# Changing an antibody's loops against a PPC domain-containing protein

A phenylalanine on one of the target's strands stood out at this site: in the starting model, aromatic side chains from every binding loop (CDR) of the antibody's heavy chain converged on it. The target was a PPC domain-containing protein from Candidatus Methanomethylicaceae, possibly a single domain of it, and the binder was an antibody Fv. Every structure and outcome here was computed, and none was measured.

Target sequence: MKSVRTENLIIIRLDEGEEVISSLKAVAKDERINSAVIVSFVGALKHSELIVRKGVEKEIAPHVEAVGNGNLTILNGEPFVHLHVALGNDGGTWVGHLLKGVVDIFCEVAMLPMPFEARRSYDSSLAEKGVTVPFRLELG

Starting heavy and light chains: VH: QITLKESGPTLVKPTQTLTLTCTFSGFSVFTDYVLYSWIRQPPGKALEWLALIDFADNKSNNPSLKSRLTVTKDTSKNQVVLTMTNMDPVDTATYYCARGNYWIPFAYWGQGTLVTVSS VL: DIQMTQSPSSLSTSVGDRVTITCRASQGINDGLAWYQQKPGKAPKLLIYEASTLASGVASRFSGSGSGTDFTFTISSLQPEDVATYFCQQHFGMRFTFGQGTKLEIK

A model of the two together, with the target as the first chain:
């Protein structure tokens, strides 16, 4: 993994066999980022796990092409990655909330740091409505 | 391969505090959305969920037992610990730890440990 | 708390028969229901979650249906290895509750 910080962006190359979610968290710690917009995620994955609809995980073992965006925030003092992706190959197309992505060949990410700390917290009202990931973004 | 193993005393006297440790392997860190739970089953009876702790240190206890239960985690040791105070013979059960997430609650179980409460 | 009422409490039937077990929640839980199989002396095994989603590696003869308060677990053709106690469990919130179990035996 390599990353370069410009005035406005952090540009990241993820290499073969690295895991997307843990790698982005590591970059956030190394760059001391409490919040960012994930503007661009492009590349390929050789193992993917995602939520495709409420409470339904999908595991995709073969190679997929991948695009996505999302954000990085703080949940209980730790980096938290919220990344939605569209994955595709000859077998199909899957869109959802990325849980795990093992890089095939490489992935390239651009993050835009925000000048404030964006936090998430568990929200019992969302959980009671059956929201799969009941972590509300707090702004303010 | 995710595995979980319960450890702790198998015999406890009434009024004593039980401490059980769940050690997990096949992964070295909590991943996002993971839940660890403790469940017990008295011999020949139904399962009873006791408590949970998630990847972000959110906790929930069975309300009928909440004053007796404490759950903690040690991510550096891949462990989750249950403490249950004021043990009574009716608490004799097999105690399980289980791993799931917010949409798959108990995907992986330990083999269980029988805890007998008697004088 | 959400109470789970399971029916029947026990069931005896023949190899090849269709088995149906029901579970009722005391309030709406959307699709937040799981089914477990437990053999004597063993930990429970997850069969179904989100009412109808088959867990990885689980045989296709097992199925689940329902939403809201009324849920059904089905074994399409009973096999000898299916002798076990079956539990439903709500996973709608952060406080989980189990049904009392259904003991399944072969005649």
């Amino acid at each position: 993994m390599k990353s370069v910080r410009t005035e406005n962006l952090i540009i990241i190359r993820l290499d073969e066999g690295e895991e997307v979610i843990s790698s982005l968290k590591a970059v956030a710690k190394d760059e001391r980022i409490n919040s960012a917009v994930i503007v661009s995620f492009v590349g390929a994955l050789k193992h993917s796990e995602l939520i495709v609809r409420k409470g339904v995980e999908k595991e995709i073992a073969p190679h997929v092409e991948a695009v996505g965006n999302g954000n990085l925030t703080i949940l209980n003092g730790e980096p938290f990655v919220h990344l939605h992706v569209a994955l595709g190959n000859d077998g199909g197309t899957w869109v959802g909330h990325l849980l795990k992505g093992v890089v095939d060949i490489f992935c390239e990410v651009a993050m835009l740091p925000m000048p404030f700390e964006a936090r998430r917290s568990y929200d019992s009202s969302l959980a009671e409505k059956g929201v799969t990931v009941p972590f509300r973004l707090e702004l303010g | 391969q995710i595995t979980l193993k319960e450890s702790g005393p198998t015999l406890v006297k009434p009024t004593q505090t039980l401490t059980l440790t769940c050690t997990f392997s096949g992964f070295s860190v909590f991943t996002d959305y993971v839940l660890y739970s403790w469940i017990r089953q008295p011999p020949g009876k139904a399962l009873e969920w006791l408590a949970l702790i998630d990847f972000a240190d959110n906790k929930s206890n069975n309300p009928s037992l909440k004053s007796r239960l404490t759950v903690t985690k040690d991510t550096s040791k891949n462990q989750v610990v249950l403490t249950m105070t004021n043990m009574d013979p009716v608490d004799t059960a097999t105690y399980y730890c289980a791993r799931g997430n917010y949409w798959i609650p108990f995907a992986y179980w330990g083999q269980g440990t029988l805890v007998t409460v008697s004088s | 708390d959400i109470q789970m009422t399971q029916s029947p409490s026990s069931l005896s039937t023949s190899v090849g028969d269709r088995v149906t077990i029901t579970c009722r929640a005391s309030q709406g839980i959307n699709d937040g229901l799981a089914w477990y199989q437990q053999k004597p002396g063993k930990a429970p095994k997850l069969l179904i979650y989100e009412a109808s989603t088959l867990a990885s590696g689980v045989a296709s003869r097992f199925s689940g249906s329902g939403s809201g308060t009324d849920f059904t677990f089905t074994i399409s053709s009973l096999q000898p290895e299916d002798v076990a106690t079956y539990f439903c469990q709500q996973h709608f919130g952060m406080r989980f509750t189990f049904g009392q179990g259904t003991k399944l035996e072969i005649k």

Numbering runs sequentially along each chain rather than by an antibody scheme, which makes that phenylalanine target F135. Each step changed the current lead, the best design up to that point, and was compared with it.

## Step 1: heavy N101D + light F92Y

Heavy N101D + light F92Y underperformed the starting design in silico and was set aside. Heavy N101, in CDR-H3, had hydrogen-bonded to target E57, while light F92, in CDR-L3, had rested against target E128, K129 and G130. The variant could not be placed reliably, so its contacts were unknown. An aspartate beside a glutamate suggests charge repulsion, although the new tyrosine hydroxyl may also have mattered.

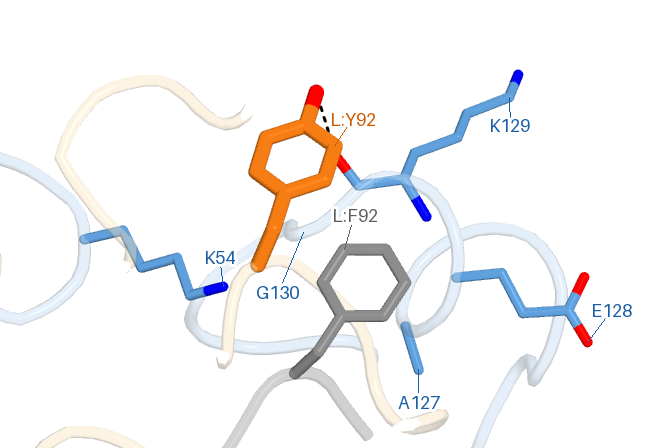
Light F92Y beside target K54, A127, E128, K129 and G130, with the old side chain gray, the new one orange and target residues blue. The close-ups each come from a single predicted structure, whose polar contacts are dashed; only those that persist from model to model count as bonds in the text.

## Step 2: heavy Y102F + light F92Y

With heavy Y102F + light F92Y, the variant underperformed in silico, and the starting design remained the current lead. Heavy Y102, in CDR-H3, had lain against target Y122, P134 and F135. The pair removed a hydroxyl from that ring and added one to light F92. No dependable model of the complex emerged, and neither change could be blamed alone.

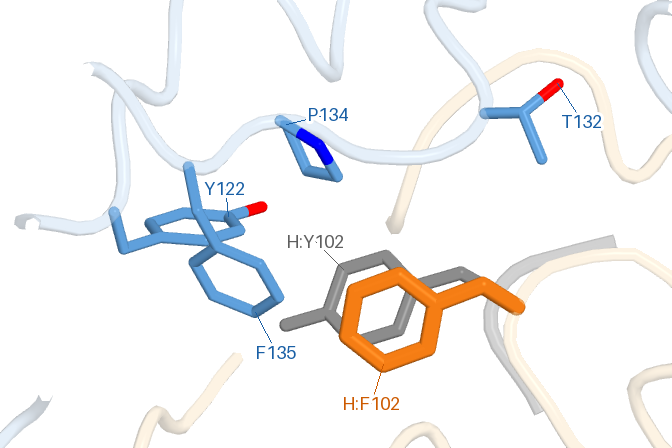
Heavy Y102F with target Y122, T132, P134 and F135.

## Step 3: heavy D32E + light F92Y

Heavy D32E + light F92Y also underperformed in silico and was dropped. Heavy D32, in CDR-H1, had formed a salt bridge with target K25. Glutamate keeps the charge but holds it farther out, and the variant's placement was too uncertain to show whether the bridge survived. Light F92Y had now appeared in three unfavorable pairs, which made it a suspect, though it was not tested alone.

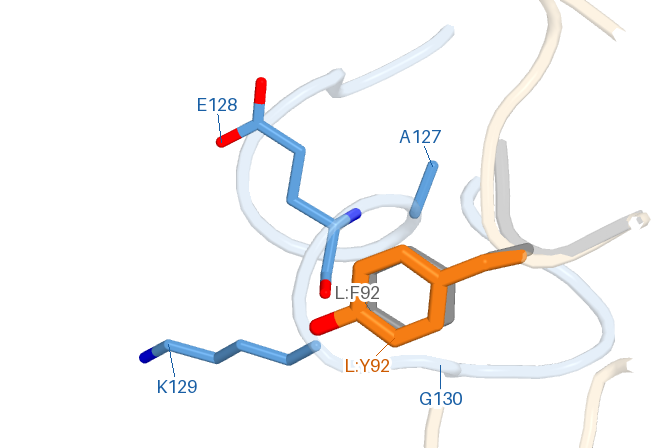
Light F92Y, with the variant laid onto the earlier design's pose, near target A127, E128, K129 and G130.

## Step 4: heavy F55W + heavy N58D

The CDR-H2 pair heavy F55W + heavy N58D underperformed in silico and was not kept. Heavy F55 had nestled among target L75, F80 and F135, and heavy N58 had only grazed target Y122 and F135. The new contacts could not be established. Tryptophan may have been too bulky for this hydrophobic patch, or a charge may have been unwelcome at its edge.

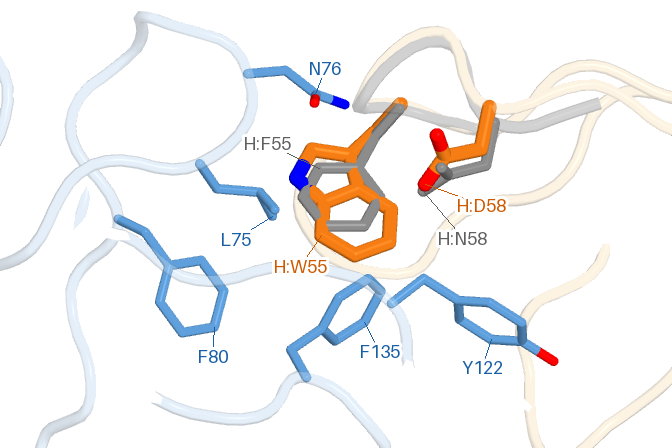
Heavy F55W + heavy N58D with target L75, N76, F80, Y122 and F135.

## Step 5: heavy D32E + light M94G

Combining heavy D32E + light M94G gave a variant that underperformed in silico, so the current lead stood. Light M94, in CDR-L3, had leaned on target Y122. Glycine has no side chain to do so and makes a loop more flexible, while the longer acid at heavy 32 may have suited target K25 less well. Without a trustworthy pose, both explanations remained inferences.

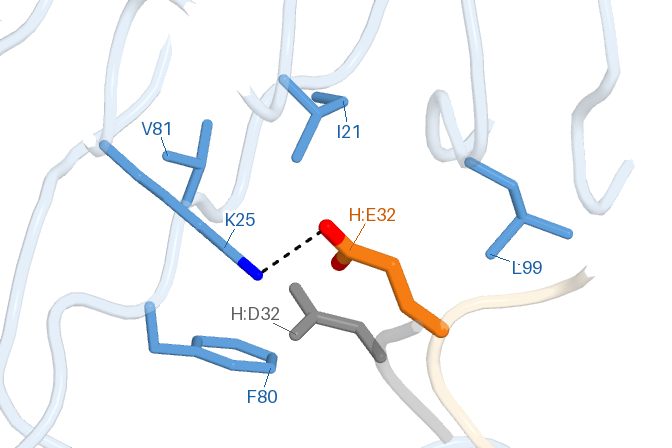
Heavy D32E with target I21, K25, F80, V81 and L99.

## Step 6: heavy V34S + heavy S60H

Heavy V34S + heavy S60H outperformed the starting design in silico and became the current lead. In CDR-H2, heavy S60 had made no lasting contact, whereas the larger histidine reached target Y122 and packed against it. Heavy 34, in CDR-H1, had no consistent target contact as valine or serine. The added ring packing was a plausible cause, but an indirect effect of heavy S34 on loop shape could not be excluded.

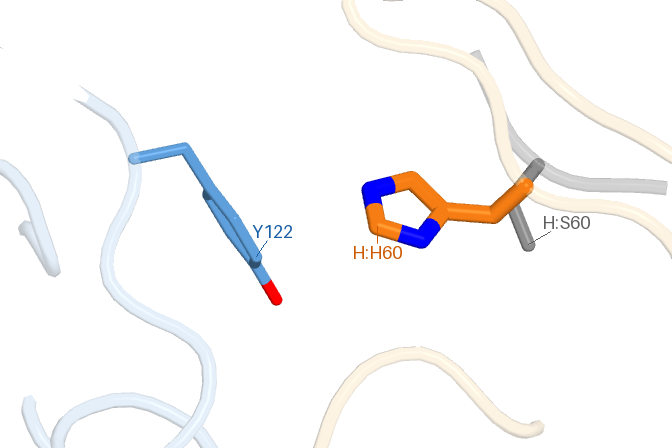
Heavy S60H beside target Y122.

## Step 7: heavy D54L + heavy N58S

Heavy D54L + heavy N58S underperformed in silico by a wide margin and was discarded. In the current lead's CDR-H2, heavy D54 only brushed target F135, and heavy N58 lay against target Y122. The variant had no reliable pose to explain so large a loss. Aspartate and asparagine often brace turns through local hydrogen bonds, so the loop's own shape may have suffered.

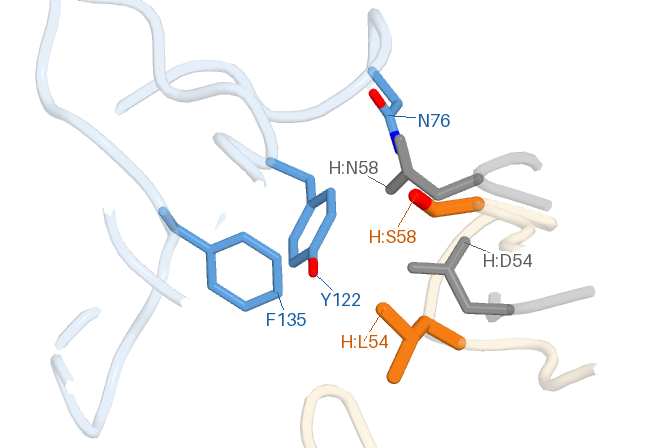
Heavy D54L + heavy N58S with target N76, Y122 and F135.

## Step 8: heavy D32Y + heavy W103H

The variant carrying heavy D32Y + heavy W103H greatly underperformed in silico and was not carried forward. Heavy W103, in CDR-H3, had spread across target I51, G55, E57, L99, T132 and V133 and hydrogen-bonded to E57. Heavy D32 had paired with target K25 and touched target F80. The new arrangement was unresolved, but histidine offers much less surface than tryptophan, and tyrosine lacks the charge for a salt bridge.

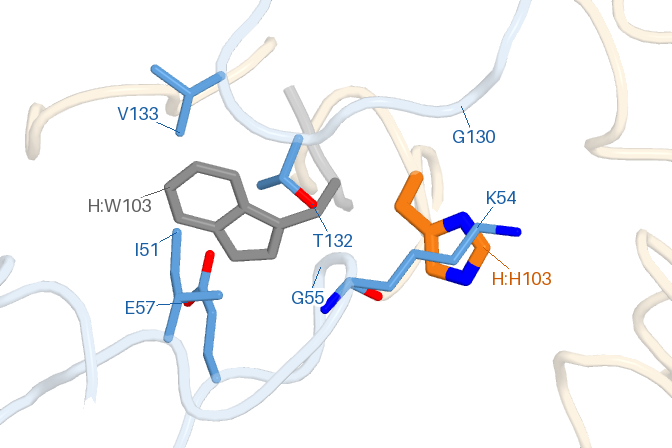
Heavy W103H with target I51, K54, G55, E57, G130, T132 and V133.

## Step 9: heavy D32Y + light G32Q

Heavy D32Y + light G32Q outperformed the current lead in silico by a wide margin and replaced it. Heavy Y32 gave up the salt bridge to target K25, packed against target I21 and F80, and hydrogen-bonded to the backbone of target V81. In CDR-L1, where glycine had made no persistent contact, the long amide side chain of light Q32 hydrogen-bonded to target T132.

The antibody also shifted on the target. Heavy F27 came to rest on target E49 and E59, and heavy S28 hydrogen-bonded to target E49. Heavy Y33 lost its hydrogen bond to target H97 and its packing with target L99 and F135. The gain could not be assigned to one contact, but finding heavy D32Y in a favorable pair pointed to heavy W103H as the likelier problem in step 8.

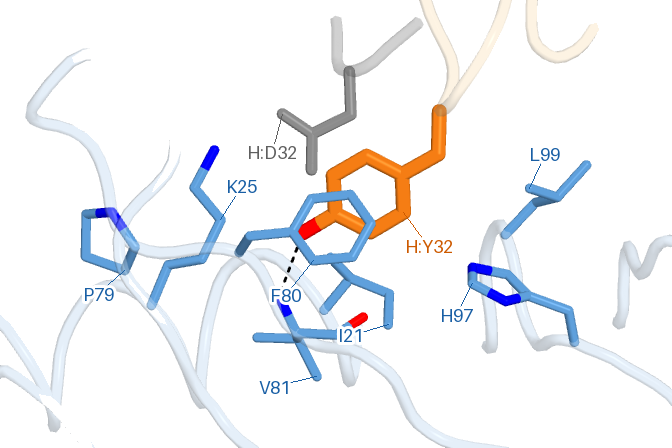
Heavy D32Y with target I21, K25, P79, F80, V81, H97 and L99.

## Step 10: heavy Y32D + heavy Y102F

Heavy Y32D + heavy Y102F outperformed the current lead in silico, and both changes were kept. The restored heavy D32 now sat against target F80, H97 and L99 and hydrogen-bonded to H97, instead of returning to target K25. Heavy F102 retained the tyrosine's contacts with target T132, P134 and F135 but not those with Y122 and V133. Heavy F27 added packing with target S48 and V102 and a backbone hydrogen bond to target K100, while heavy W103 lost touch with target I51.

Tyrosine at heavy 32 was therefore dispensable here, suggesting that light Q32 had mattered in step 9. Heavy Y102F had also been in the unfavorable pair of step 2, a reminder that a pair's result is no verdict on each member.

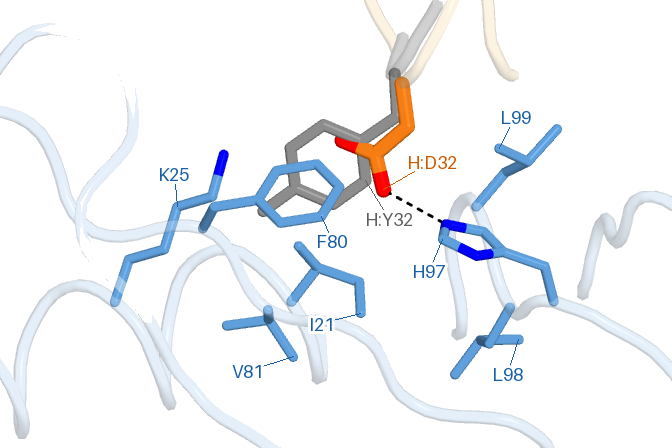
Heavy Y32D with target I21, K25, F80, V81, H97, L98 and L99.

## Step 11: light Y49E + light F92Q

With light Y49E + light F92Q, the design underperformed in silico, and neither change was retained. Light Y49, a framework residue, had covered target V56, a contact that glutamate did not sustain. Light Q92 still met target G130 but lost the phenylalanine's packing with target K129. Both changes exchanged a broad ring for a flexible polar chain, so reduced packing was a reasonable explanation.

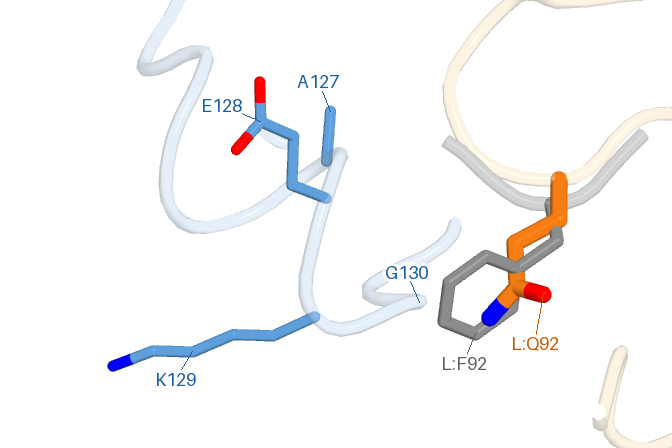
Light F92Q with target A127, E128, K129 and G130.

## Step 12: light E50W + light T53D

The CDR-L2 pair light E50W + light T53D roughly matched the current lead in silico and was not adopted. Light W50 kept the glutamate's packing with target K54 and also reached target T132. Light T53 had scarcely met target R53, whereas aspartate formed salt bridges with target R53 and K54.

Elsewhere, heavy Q1, W103 and I104 gained contacts with target E59, I51 and V56, respectively. Target T132, however, lost its hydrogen bond with light Q32 and its packing with heavy F102. These losses may have offset the gains.

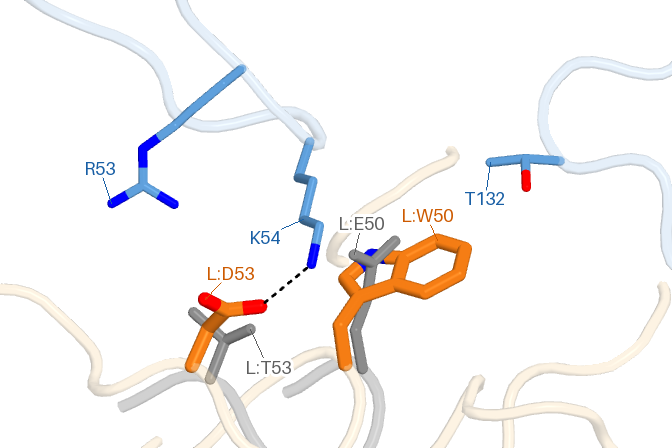
Light E50W + light T53D with target R53, K54 and T132.

## Step 13: heavy Y33N + light F92P

Heavy Y33N + light F92P underperformed severely in silico and was rejected. In CDR-H1, heavy Y33 had packed among target I51, F80, H97 and V133; the smaller asparagine instead touched target L99 and hydrogen-bonded to target E57. Light P92 lost target K129 and G130 and merely skimmed E128.

Heavy D32 switched from target H97 back to K25, and heavy S28 lost its packing with target E49 and K100. New contacts from heavy F102 and W103 evidently did not compensate. Losing either ring could have contributed, as could proline's constraint on the backbone.

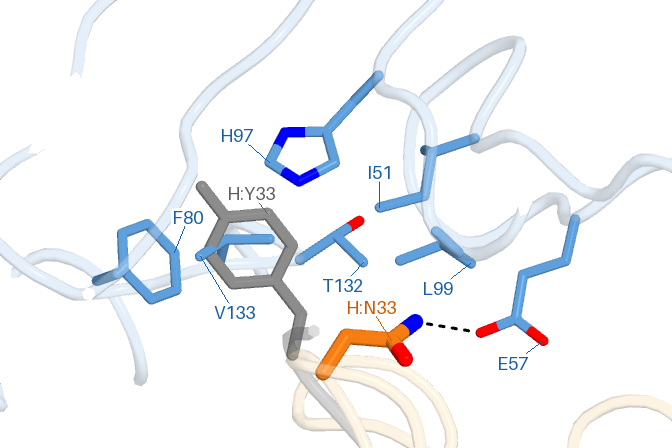
Heavy Y33N with target I51, E57, F80, H97, L99, T132 and V133.

## Step 14: heavy F55Y + heavy N58L

Heavy F55Y + heavy N58L underperformed in silico, leaving the current lead in place. Heavy Y55 kept the packing with target L75, F80 and F135 but brought a hydroxyl to that nonpolar patch. Heavy L58 stayed on target Y122 but could not make asparagine's hydrogen bond to target N76. Heavy A56 gained contact with target F135, while heavy F27 lost its packing with target S48 and E49 and its backbone hydrogen bond to target K100. A polarity mismatch at either changed position may have been responsible.

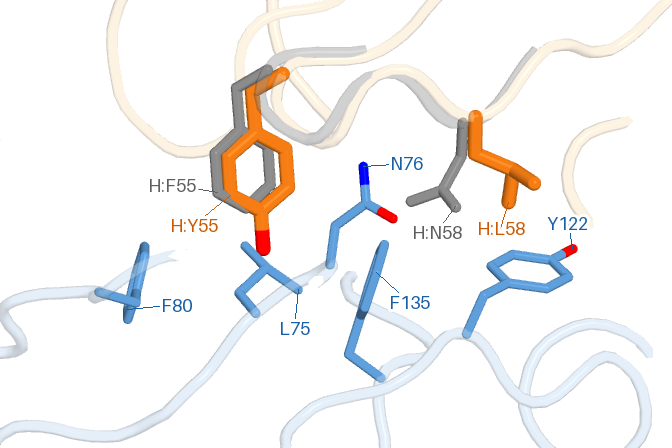
Heavy F55Y + heavy N58L with target L75, N76, F80, Y122 and F135.

## The resulting design

The best design overall came from step 10, and it far outperformed the starting design in silico. Its net changes were heavy V34S + heavy S60H + heavy Y102F + light G32Q.

Final heavy and light chains: VH: QITLKESGPTLVKPTQTLTLTCTFSGFSVFTDYSLYSWIRQPPGKALEWLALIDFADNKHNNPSLKSRLTVTKDTSKNQVVLTMTNMDPVDTATYYCARGNFWIPFAYWGQGTLVTVSS VL: DIQMTQSPSSLSTSVGDRVTITCRASQGINDQLAWYQQKPGKAPKLLIYEASTLASGVASRFSGSGSGTDFTFTISSLQPEDVATYFCQQHFGMRFTFGQGTKLEIK

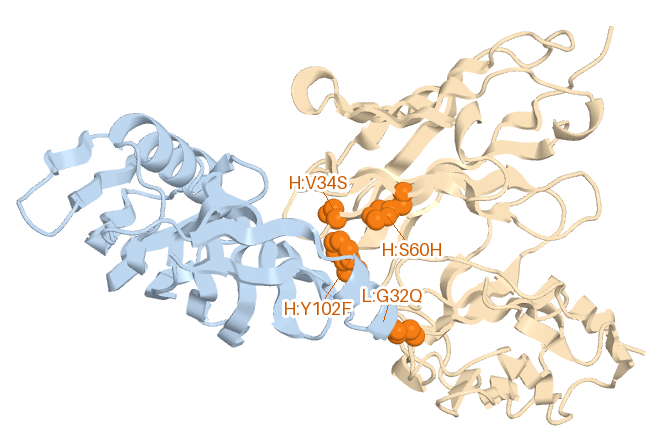
The whole final complex, with the target pale blue, the binder pale orange and side chains that differ from the start as orange spheres.

## What this target wants from a binder

The predictions favored an aromatic core: heavy Y33 against target I51, F80, H97 and V133, heavy F55 against target L75, F80 and F135, heavy F102 against target P134 and F135, and heavy W103 spanning target K54, G55, T132 and V133. Around it, heavy F27 lay along target H47 to E49, light Y49 covered target V56, and light F92 met target K129 and G130. Heavy H60 and light M94 had the reach to pack against target Y122.

The favored polar side chains were those placed to make specific bonds. Amides at light 32, heavy 58 and heavy 101 bonded to target T132, N76 and E57, respectively. Heavy D32 bonded to target H97, and heavy R99 formed a salt bridge with target E57.

Because all changes came in pairs, the warnings are tentative. The predictions most strongly disfavored pairs that shrank heavy Y33 or W103, or replaced heavy D54 and N58 together. They also went against pairs that enlarged heavy D32 to glutamate, enlarged heavy F55, put an acid at heavy 101, removed the side chain of light M94 or replaced light F92. Extra salt bridges from CDR-L2 came with no gain in predicted binding. Overall, the predictions favored keeping the rings and extending small residues at the edge of the interface until they reached the target.